User: The target is an HTH domain-containing protein from Enterobacterales.

Target sequence: MASRRKSELEQMVIEVLKRSKEPLSLLKITEKIIEVAPSLLRGATPSNSLYSIIYKREKRREADGDAAVFLRLNKGRLVYYTLADKKK

Starting minibinder: QLLEEEAEEEEEEVSEEEERDLIEIIAPRMREFRQMRRLAISRAELRLIESALRAAERARRQGRSNRVILNIFGAALTRVERLVEREEQ

Modelled complex:
């Protein structure tokens, strides 16, 4: 149950980032997912849920030797996300 | 008594699964806030970040749940992002 919702959430993050012309903060990604599929993000802290999913999935991919899906960009004091294949 | 037991059981069932997911991100969240503190360029940012770090440490010492600790960071991050967006205008 929870793993399917988490898998759907990761795919929704990918879709949001595919549509975006620029990297997005986690807060912005969260807002866009809530606009389209609020049932995928429940709880008082939806951005924490997204952070957990991205962090855990990338950590597992790294351990398995798989390619990263997301790229975290540190633009000064904030972190932004884009797709690893989409970097320009 | 029964209502209290049902509320605790219901809360733990939902909280237990969410709690497991949140436990894994406490350390990386803390690290990110310490990094933001080092990189802060305004007193308002620094005040928000330091307030969040102090509140999270206080909550941990008081034995508050990991959900409460992460809610402190989540609310603070929202405020910091809005402040940075305003400063960049």
């Amino acid at each position: 149950m929870a793993s399917r919702r988490k898998s759907e959430l990761e795919q929704m993050v990918i879709e949001v980032l595919k549509r975006s012309k620029e990297p997005l903060s986690l807060l912005k990604i969260t807002e866009k997912i809530i606009e389209v599929a609020p049932s995928l993000l429940r709880g008082a802290t939806p951005s924490n849920s997204l952070y957990s999913i991205i962090y855990k999935r990338e950590k597992r991919r790294e351990a398995d030797g798989d390619a990263a899906v997301f790229l975290r960009l540190n633009k000064g004091r904030l972190v932004y996300y884009t797709l690893a294949d989409k970097k320009k | 008594q029964l209502l209290e037991e049902e509320a605790e059981e219901e809360e733990e069932e939902v909280s237990e699964e969410e709690e497991r997911d949140l436990i894994e991100i406490i350390a990386p969240r803390m690290r990110e806030f310490r990094q933001m503190r080092r990189l802060a360029i305004s007193r308002a940012e620094l005040r928000l970040i330091e307030s969040a770090l102090r509140a999270a440490e206080r909550a941990r010492r008081q034995g508050r749940s990991n959900r409460v600790i992460l809610n402190i960071f989540g609310a603070a991050l929202t405020r910091v992002e809005r402040l940075v967006e305003r400063e960049e205008q």

All structures and binding outcomes here are computational predictions, not measurements.

What happens with Ile25Phe and Glu45Met in the binder?

Reply: This candidate scores below the starting design, which remains the baseline. Originally, Ile25 rests against target Tyr51 and Ser52, and Glu45 forms a salt bridge with target Arg77. The candidate cannot be placed reliably, so its contacts are unknown.

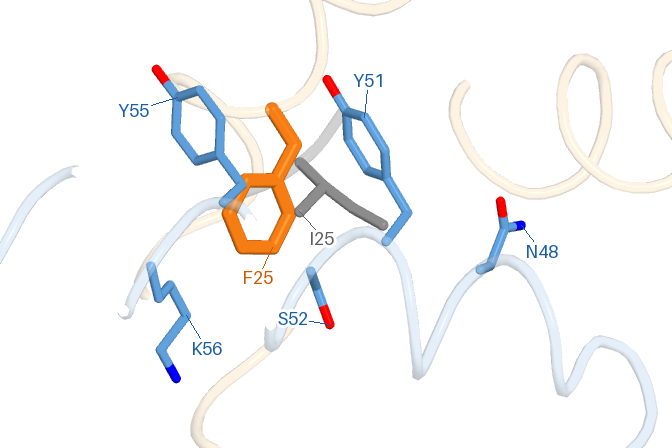
Ile25Phe near target Tyr51 and Ser52, with the old side chain gray, the new one orange and target residues blue. Only one of the repeated predictions is pictured each time, with dashes for its possible hydrogen bonds; some don't hold up in repeat predictions, and the text doesn't count them.

User: What about Glu24Trp with Ile25Asn?

Reply: The pair underperforms in silico. Baseline Glu24 lies against target Lys56, but the candidate has no dependable pose for comparison. Polar asparagine may suit target Tyr51's ring less well than isoleucine, though the bulky tryptophan could also be responsible.

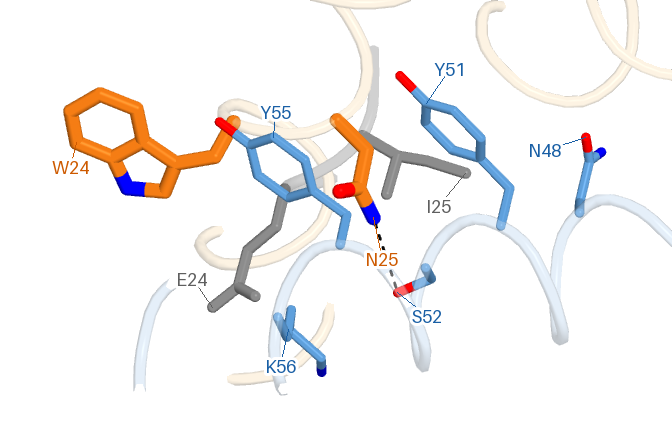
Glu24Trp and Ile25Asn beside target Tyr51, Ser52 and Lys56.

User: And Pro28Met?

Reply: It comes out ahead in the prediction and becomes the baseline. Like proline, methionine contacts target Tyr51 and Tyr55, but its longer, flexible side chain may fit those rings better, and removing proline may ease helix 2. Binder Asp21 and Glu24 now reach target Tyr55, and Asp21 switches its salt bridge from target Lys56 to Lys59.

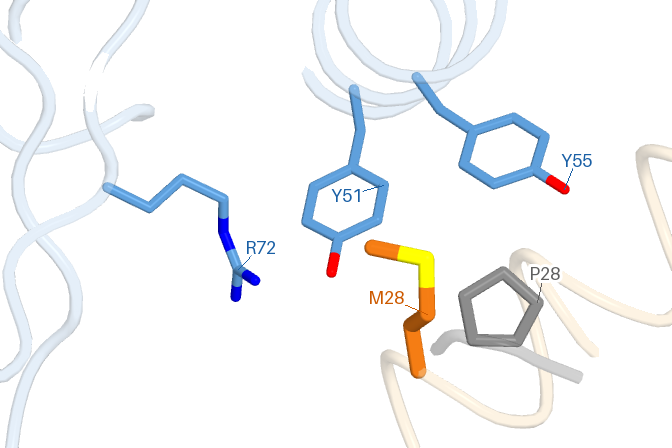
Pro28Met with target Tyr51, Tyr55 and Arg72.

User: How do Glu87Asp and Glu88Met fare?

Reply: They score below the baseline. Both helix 4 glutamates form salt bridges with target Arg77, whereas the shorter Asp87 holds no steady contact and Met88 only grazes target Tyr80. Losing both bridges plausibly outweighs binder Glu24's new bonds to target Tyr55 and Lys59.

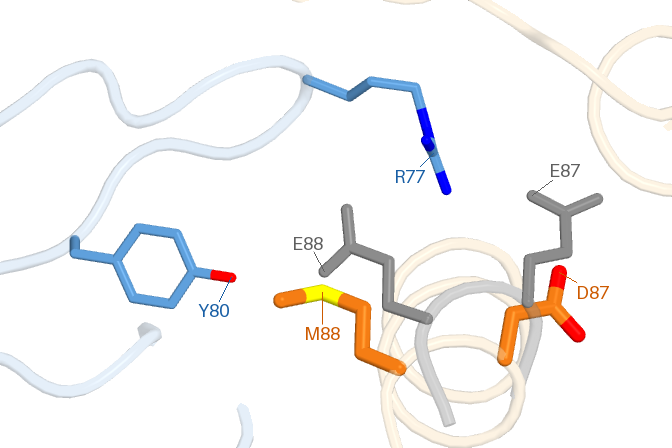
Glu87Asp and Glu88Met with target Arg77 and Tyr80.

User: What does Glu32Val do?

Reply: It is predicted to bind far more weakly. Glu32, on helix 2, hydrogen-bonds to target Tyr51, touches Val79 and pairs with Arg72. Valine can supply neither polar interaction, a likely cause, although its own placement is uncertain.

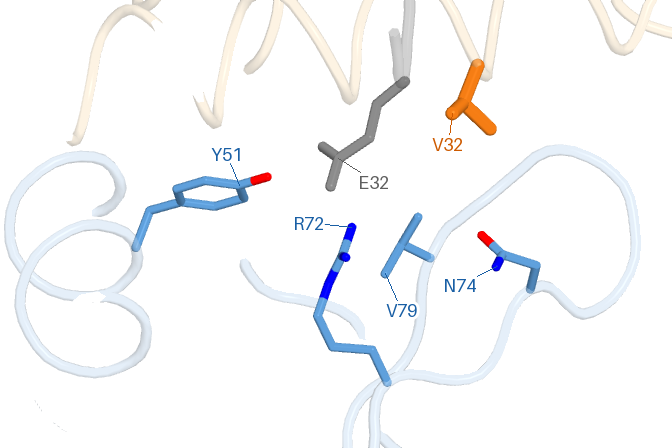
Glu32Val laid onto the earlier design's pose, near target Tyr51, Arg72 and Val79.

User: And Val84Ala?

Reply: This replacement comes out behind in the prediction. Val84, on helix 4, nestles against target Arg77 and Leu78, which alanine scarcely reaches. Binder Glu81 also loses contact with Leu78, suggesting that a methyl group leaves this patch underfilled.

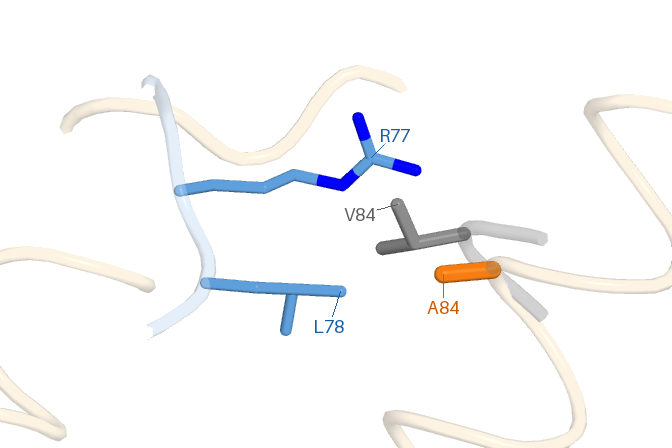
Val84Ala beside target Arg77 and Leu78.

User: What about Ile25Met with Arg29Met?

Reply: The candidate scores far above the baseline, and both replacements carry forward. Met25 keeps isoleucine's contacts with target Tyr51, Ser52 and Tyr55. Met29 stays against Tyr51 but gives up arginine's hydrogen bond to target Asn48. Elsewhere, binder Arg82 gains contact with target Leu27, while binder Glu81 loses its bond to target Ser25. Flexible nonpolar chains may mould well to the tyrosines, but neither replacement can be credited alone.

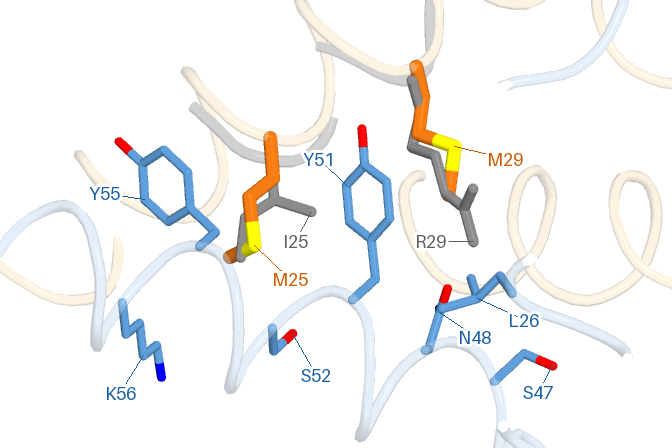
Ile25Met and Arg29Met with target Asn48, Tyr51, Ser52 and Tyr55.

User: How about Glu9Tyr and Asp21Arg?

Reply: They underperform by a wide margin in silico. Arg21 still touches target Tyr55, but loses aspartate's salt bridge to Lys59 and brings positive charge near Lys56, so repulsion is plausible. On helix 1, Tyr9 loses glutamate's faint contact with target Ala44.

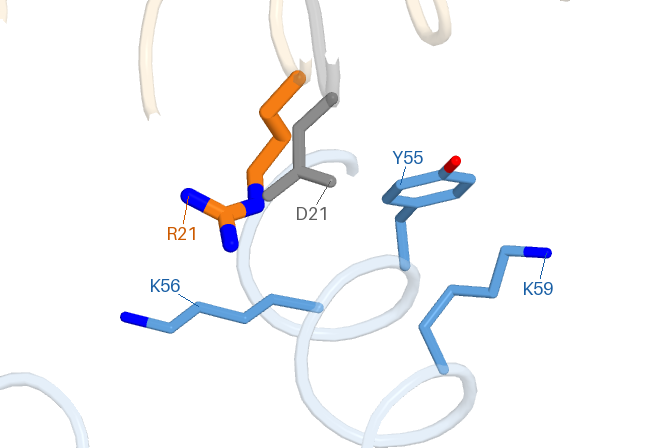
Asp21Arg near target Tyr55, Lys56 and Lys59.

User: And Glu18Asp with Ala40Gln?

Reply: Predicted binding is much weaker. Asp18 keeps the charge but loses the salt bridge to target Lys56, perhaps for lack of reach. In the binder's loop, Gln40 loses alanine's marginal touch on target Arg77, and binder Glu45 stops packing there too.

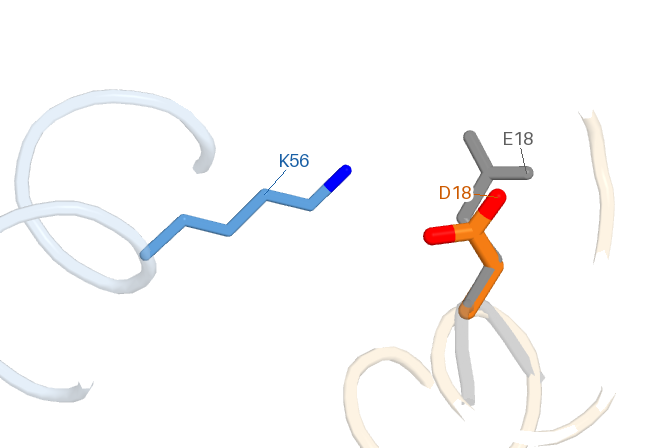
Glu18Asp beside target Lys56.

User: What follows from Glu18Thr and Glu45Gln?

Reply: This candidate falls far behind in the prediction. The neutral side chains give up salt bridges to target Lys56 and Arg77, respectively, and binder Val84 and Glu87 also disengage from Arg77. New hydrogen bonds from binder Glu16 and Glu17 apparently cannot compensate.

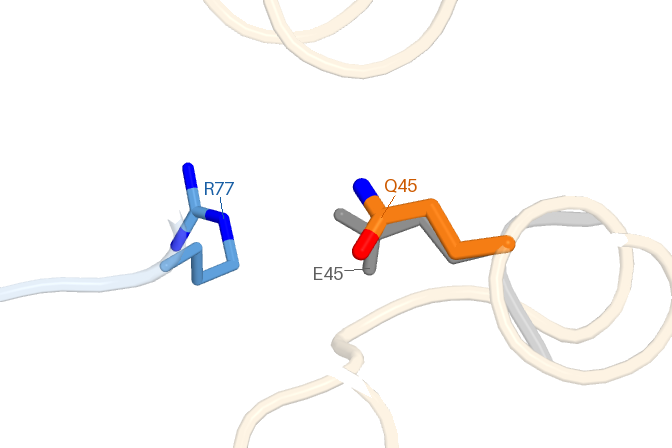
Glu45Gln beside target Arg77.

User: What about Glu32Arg with Ile41Val?

Reply: The pair scores far below the baseline. Arg32 retains contact with target Val79, but loses Tyr51 and puts a positive charge beside Arg72. Loop residue 41 touches target Arg77 either way, making the charge reversal the likelier cause.

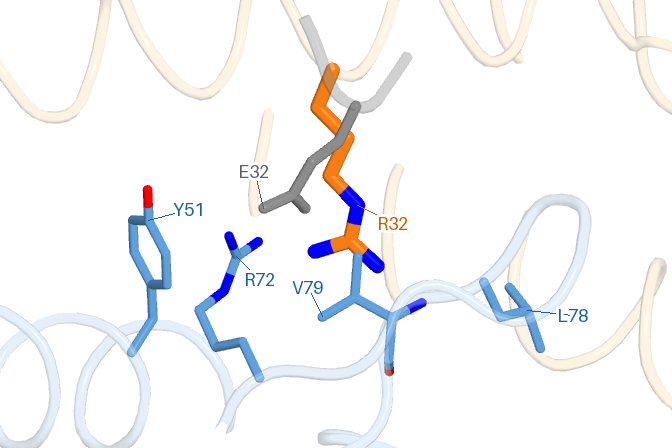
Glu32Arg with target Tyr51, Arg72 and Val79.

User: And Glu10Val with Val84Leu?

Reply: They are predicted to bind much more weakly. Binder position 10 has no stable contact before or after, and Leu84 still meets target Arg77 and Leu78. The larger side chain may shift the interface: binder Met36 and Leu39 gain contacts, while Glu32 loses its hydrogen bond to target Tyr51, and binder Glu45 and Arg82 lose packing.

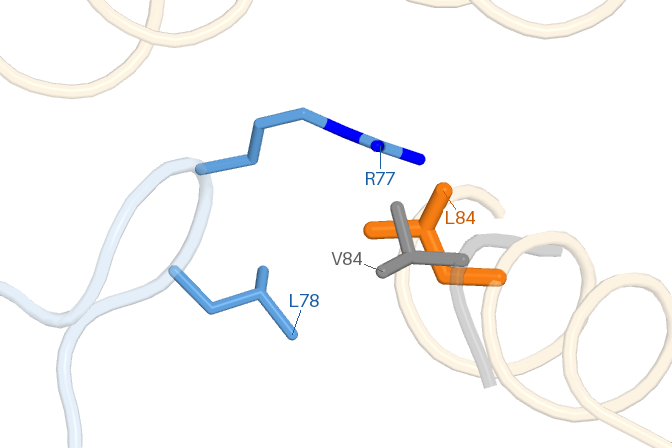
Val84Leu beside target Arg77 and Leu78.

User: How does Glu32Leu compare?

Reply: It underperforms the baseline in silico. Leucine keeps contact with target Val79 but forfeits the Tyr51 hydrogen bond and Arg72 salt bridge. Binder Met25 and Leu70 gain interactions with Tyr51, seemingly too little to replace the carboxylate.

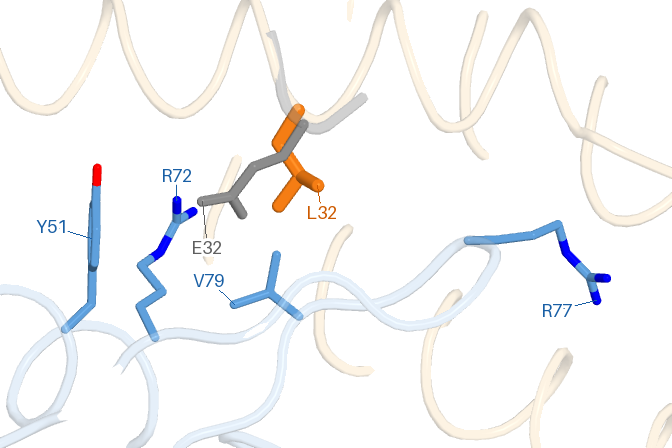
Glu32Leu near target Tyr51, Arg72 and Val79.

User: What about Glu10Lys and Leu77Met?

Reply: They come out behind in the prediction. Binder position 10 still has no lasting partner, and Met77 loses leucine's light touch on target Leu26. These small changes explain little, though binder Glu32's hydrogen bond to target Tyr51 also disappears.

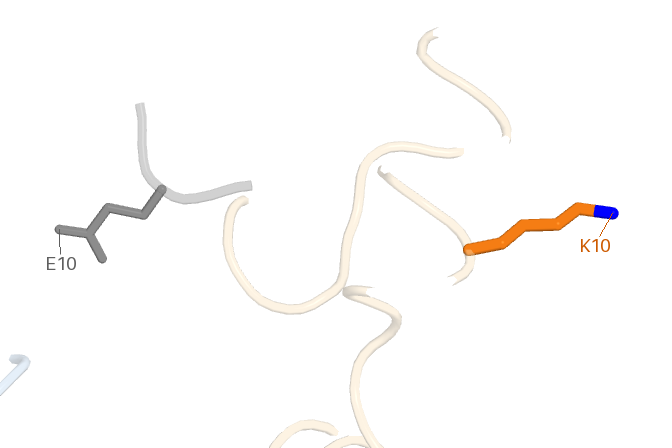
Glu10Lys, with the old binder laid onto the new pose and no target residue close enough to draw.

User: And Gln35Arg with Leu70Phe?

Reply: This candidate is predicted to bind more tightly and becomes the baseline. Where Gln35 only brushes target Asn74 and Gly76, Arg35 lies against Asn74 and hydrogen-bonds to Gly76's backbone. Phe70 preserves leucine's backbone hydrogen bond to target Asn48 and adds packing against Asn48 and Tyr51. Arginine's reach, the aromatic ring or both may help.

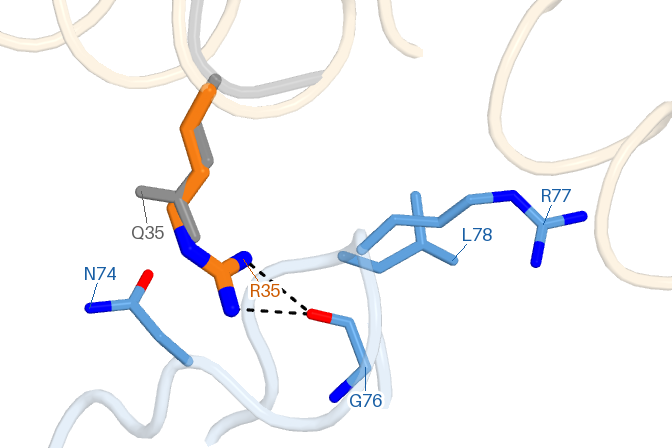
Gln35Arg with target Asn74, Gly76 and Arg77.

User: What do Val84Pro and Glu87Lys do?

Reply: They score below the baseline. Valine's packing against target Arg77 and Leu78 vanishes, as does glutamate's salt bridge to Arg77, and binder Ile41 and Glu88 also lose that arginine. Proline may distort helix 4, while lysine cannot pair with a positive charge.

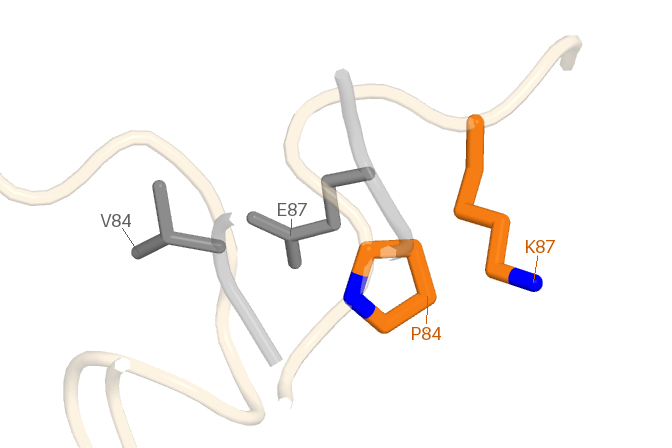
Val84Pro and Glu87Lys, with the old binder laid onto the new pose and no target residue near enough to show.

User: How about Glu24Asp?

Reply: It scores about level, so the baseline keeps Glu24. Both acids lean on target Tyr55, and aspartate adds a hydrogen bond to it without evident benefit.

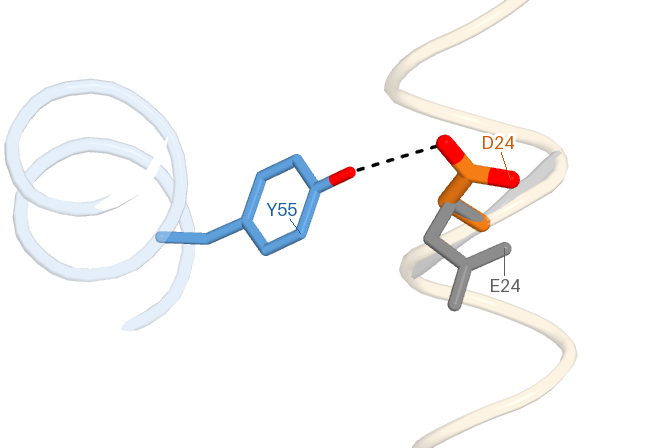
Glu24Asp beside target Tyr55.

User: And Leu77Lys with Glu87Asp?

Reply: The prediction is roughly a tie, and the baseline stands. Lys77 settles against target Leu26 and Tyr51, where leucine only skims Leu26. However, binder positions 87 and 88 lose their salt bridges to target Arg77, and binder Glu32 loses packing against Tyr51. Gains and losses may cancel.

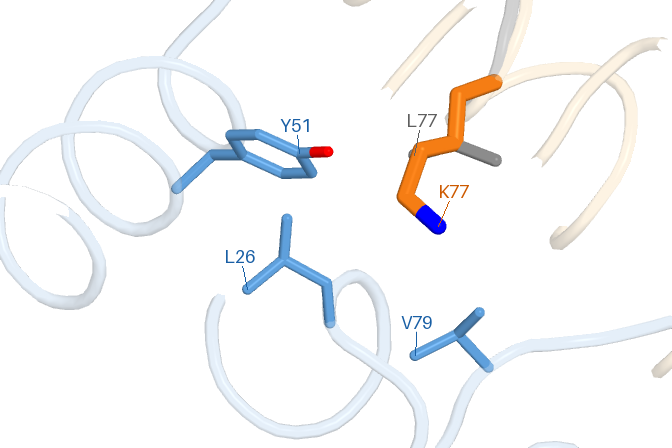
Leu77Lys with target Leu26, Tyr51 and Val79.

User: Which design is best overall, and what does this target want?

Reply: The best carries Ile25Met, Pro28Met, Arg29Met, Gln35Arg and Leu70Phe. It scores far above the start, with a confidently modelled interface.

Its sequence: QLLEEEAEEEEEEVSEEEERDLIEMIAMMMREFRRMRRLAISRAELRLIESALRAAERARRQGRSNRVIFNIFGAALTRVERLVEREEQ

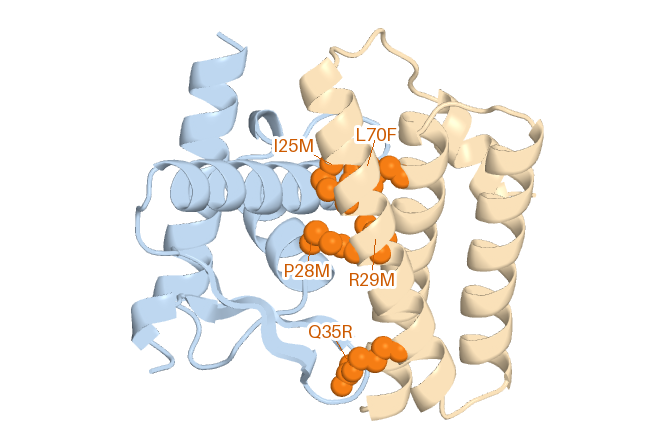
The whole final complex, with the target pale blue, the binder pale orange and side chains that differ from the start as orange spheres.

The predictions favor flexible nonpolar side chains at binder positions 25, 28 and 29, covering the target's Tyr51 and Tyr55 patch, although only Met28 is assessed alone. Arg35 and Phe70 are favored as a pair, extending contact around target Asn74 and Asn48. Valine appears to be a suitable size at binder position 84, against target Arg77 and Leu78.

Around this packing, they favor acids facing the target's positive charges. The clearest case is binder Glu32, which engages target Tyr51 and Arg72. Paired replacements also support binder Glu18 and Asp21 opposite target Lys56 and Lys59, and binder Glu45 opposite target Arg77, with more mixed evidence for binder Glu87 and Glu88. The predictions argue against neutralizing or reversing these acids, shortening Glu18, or placing proline at helical positions 28 and 84.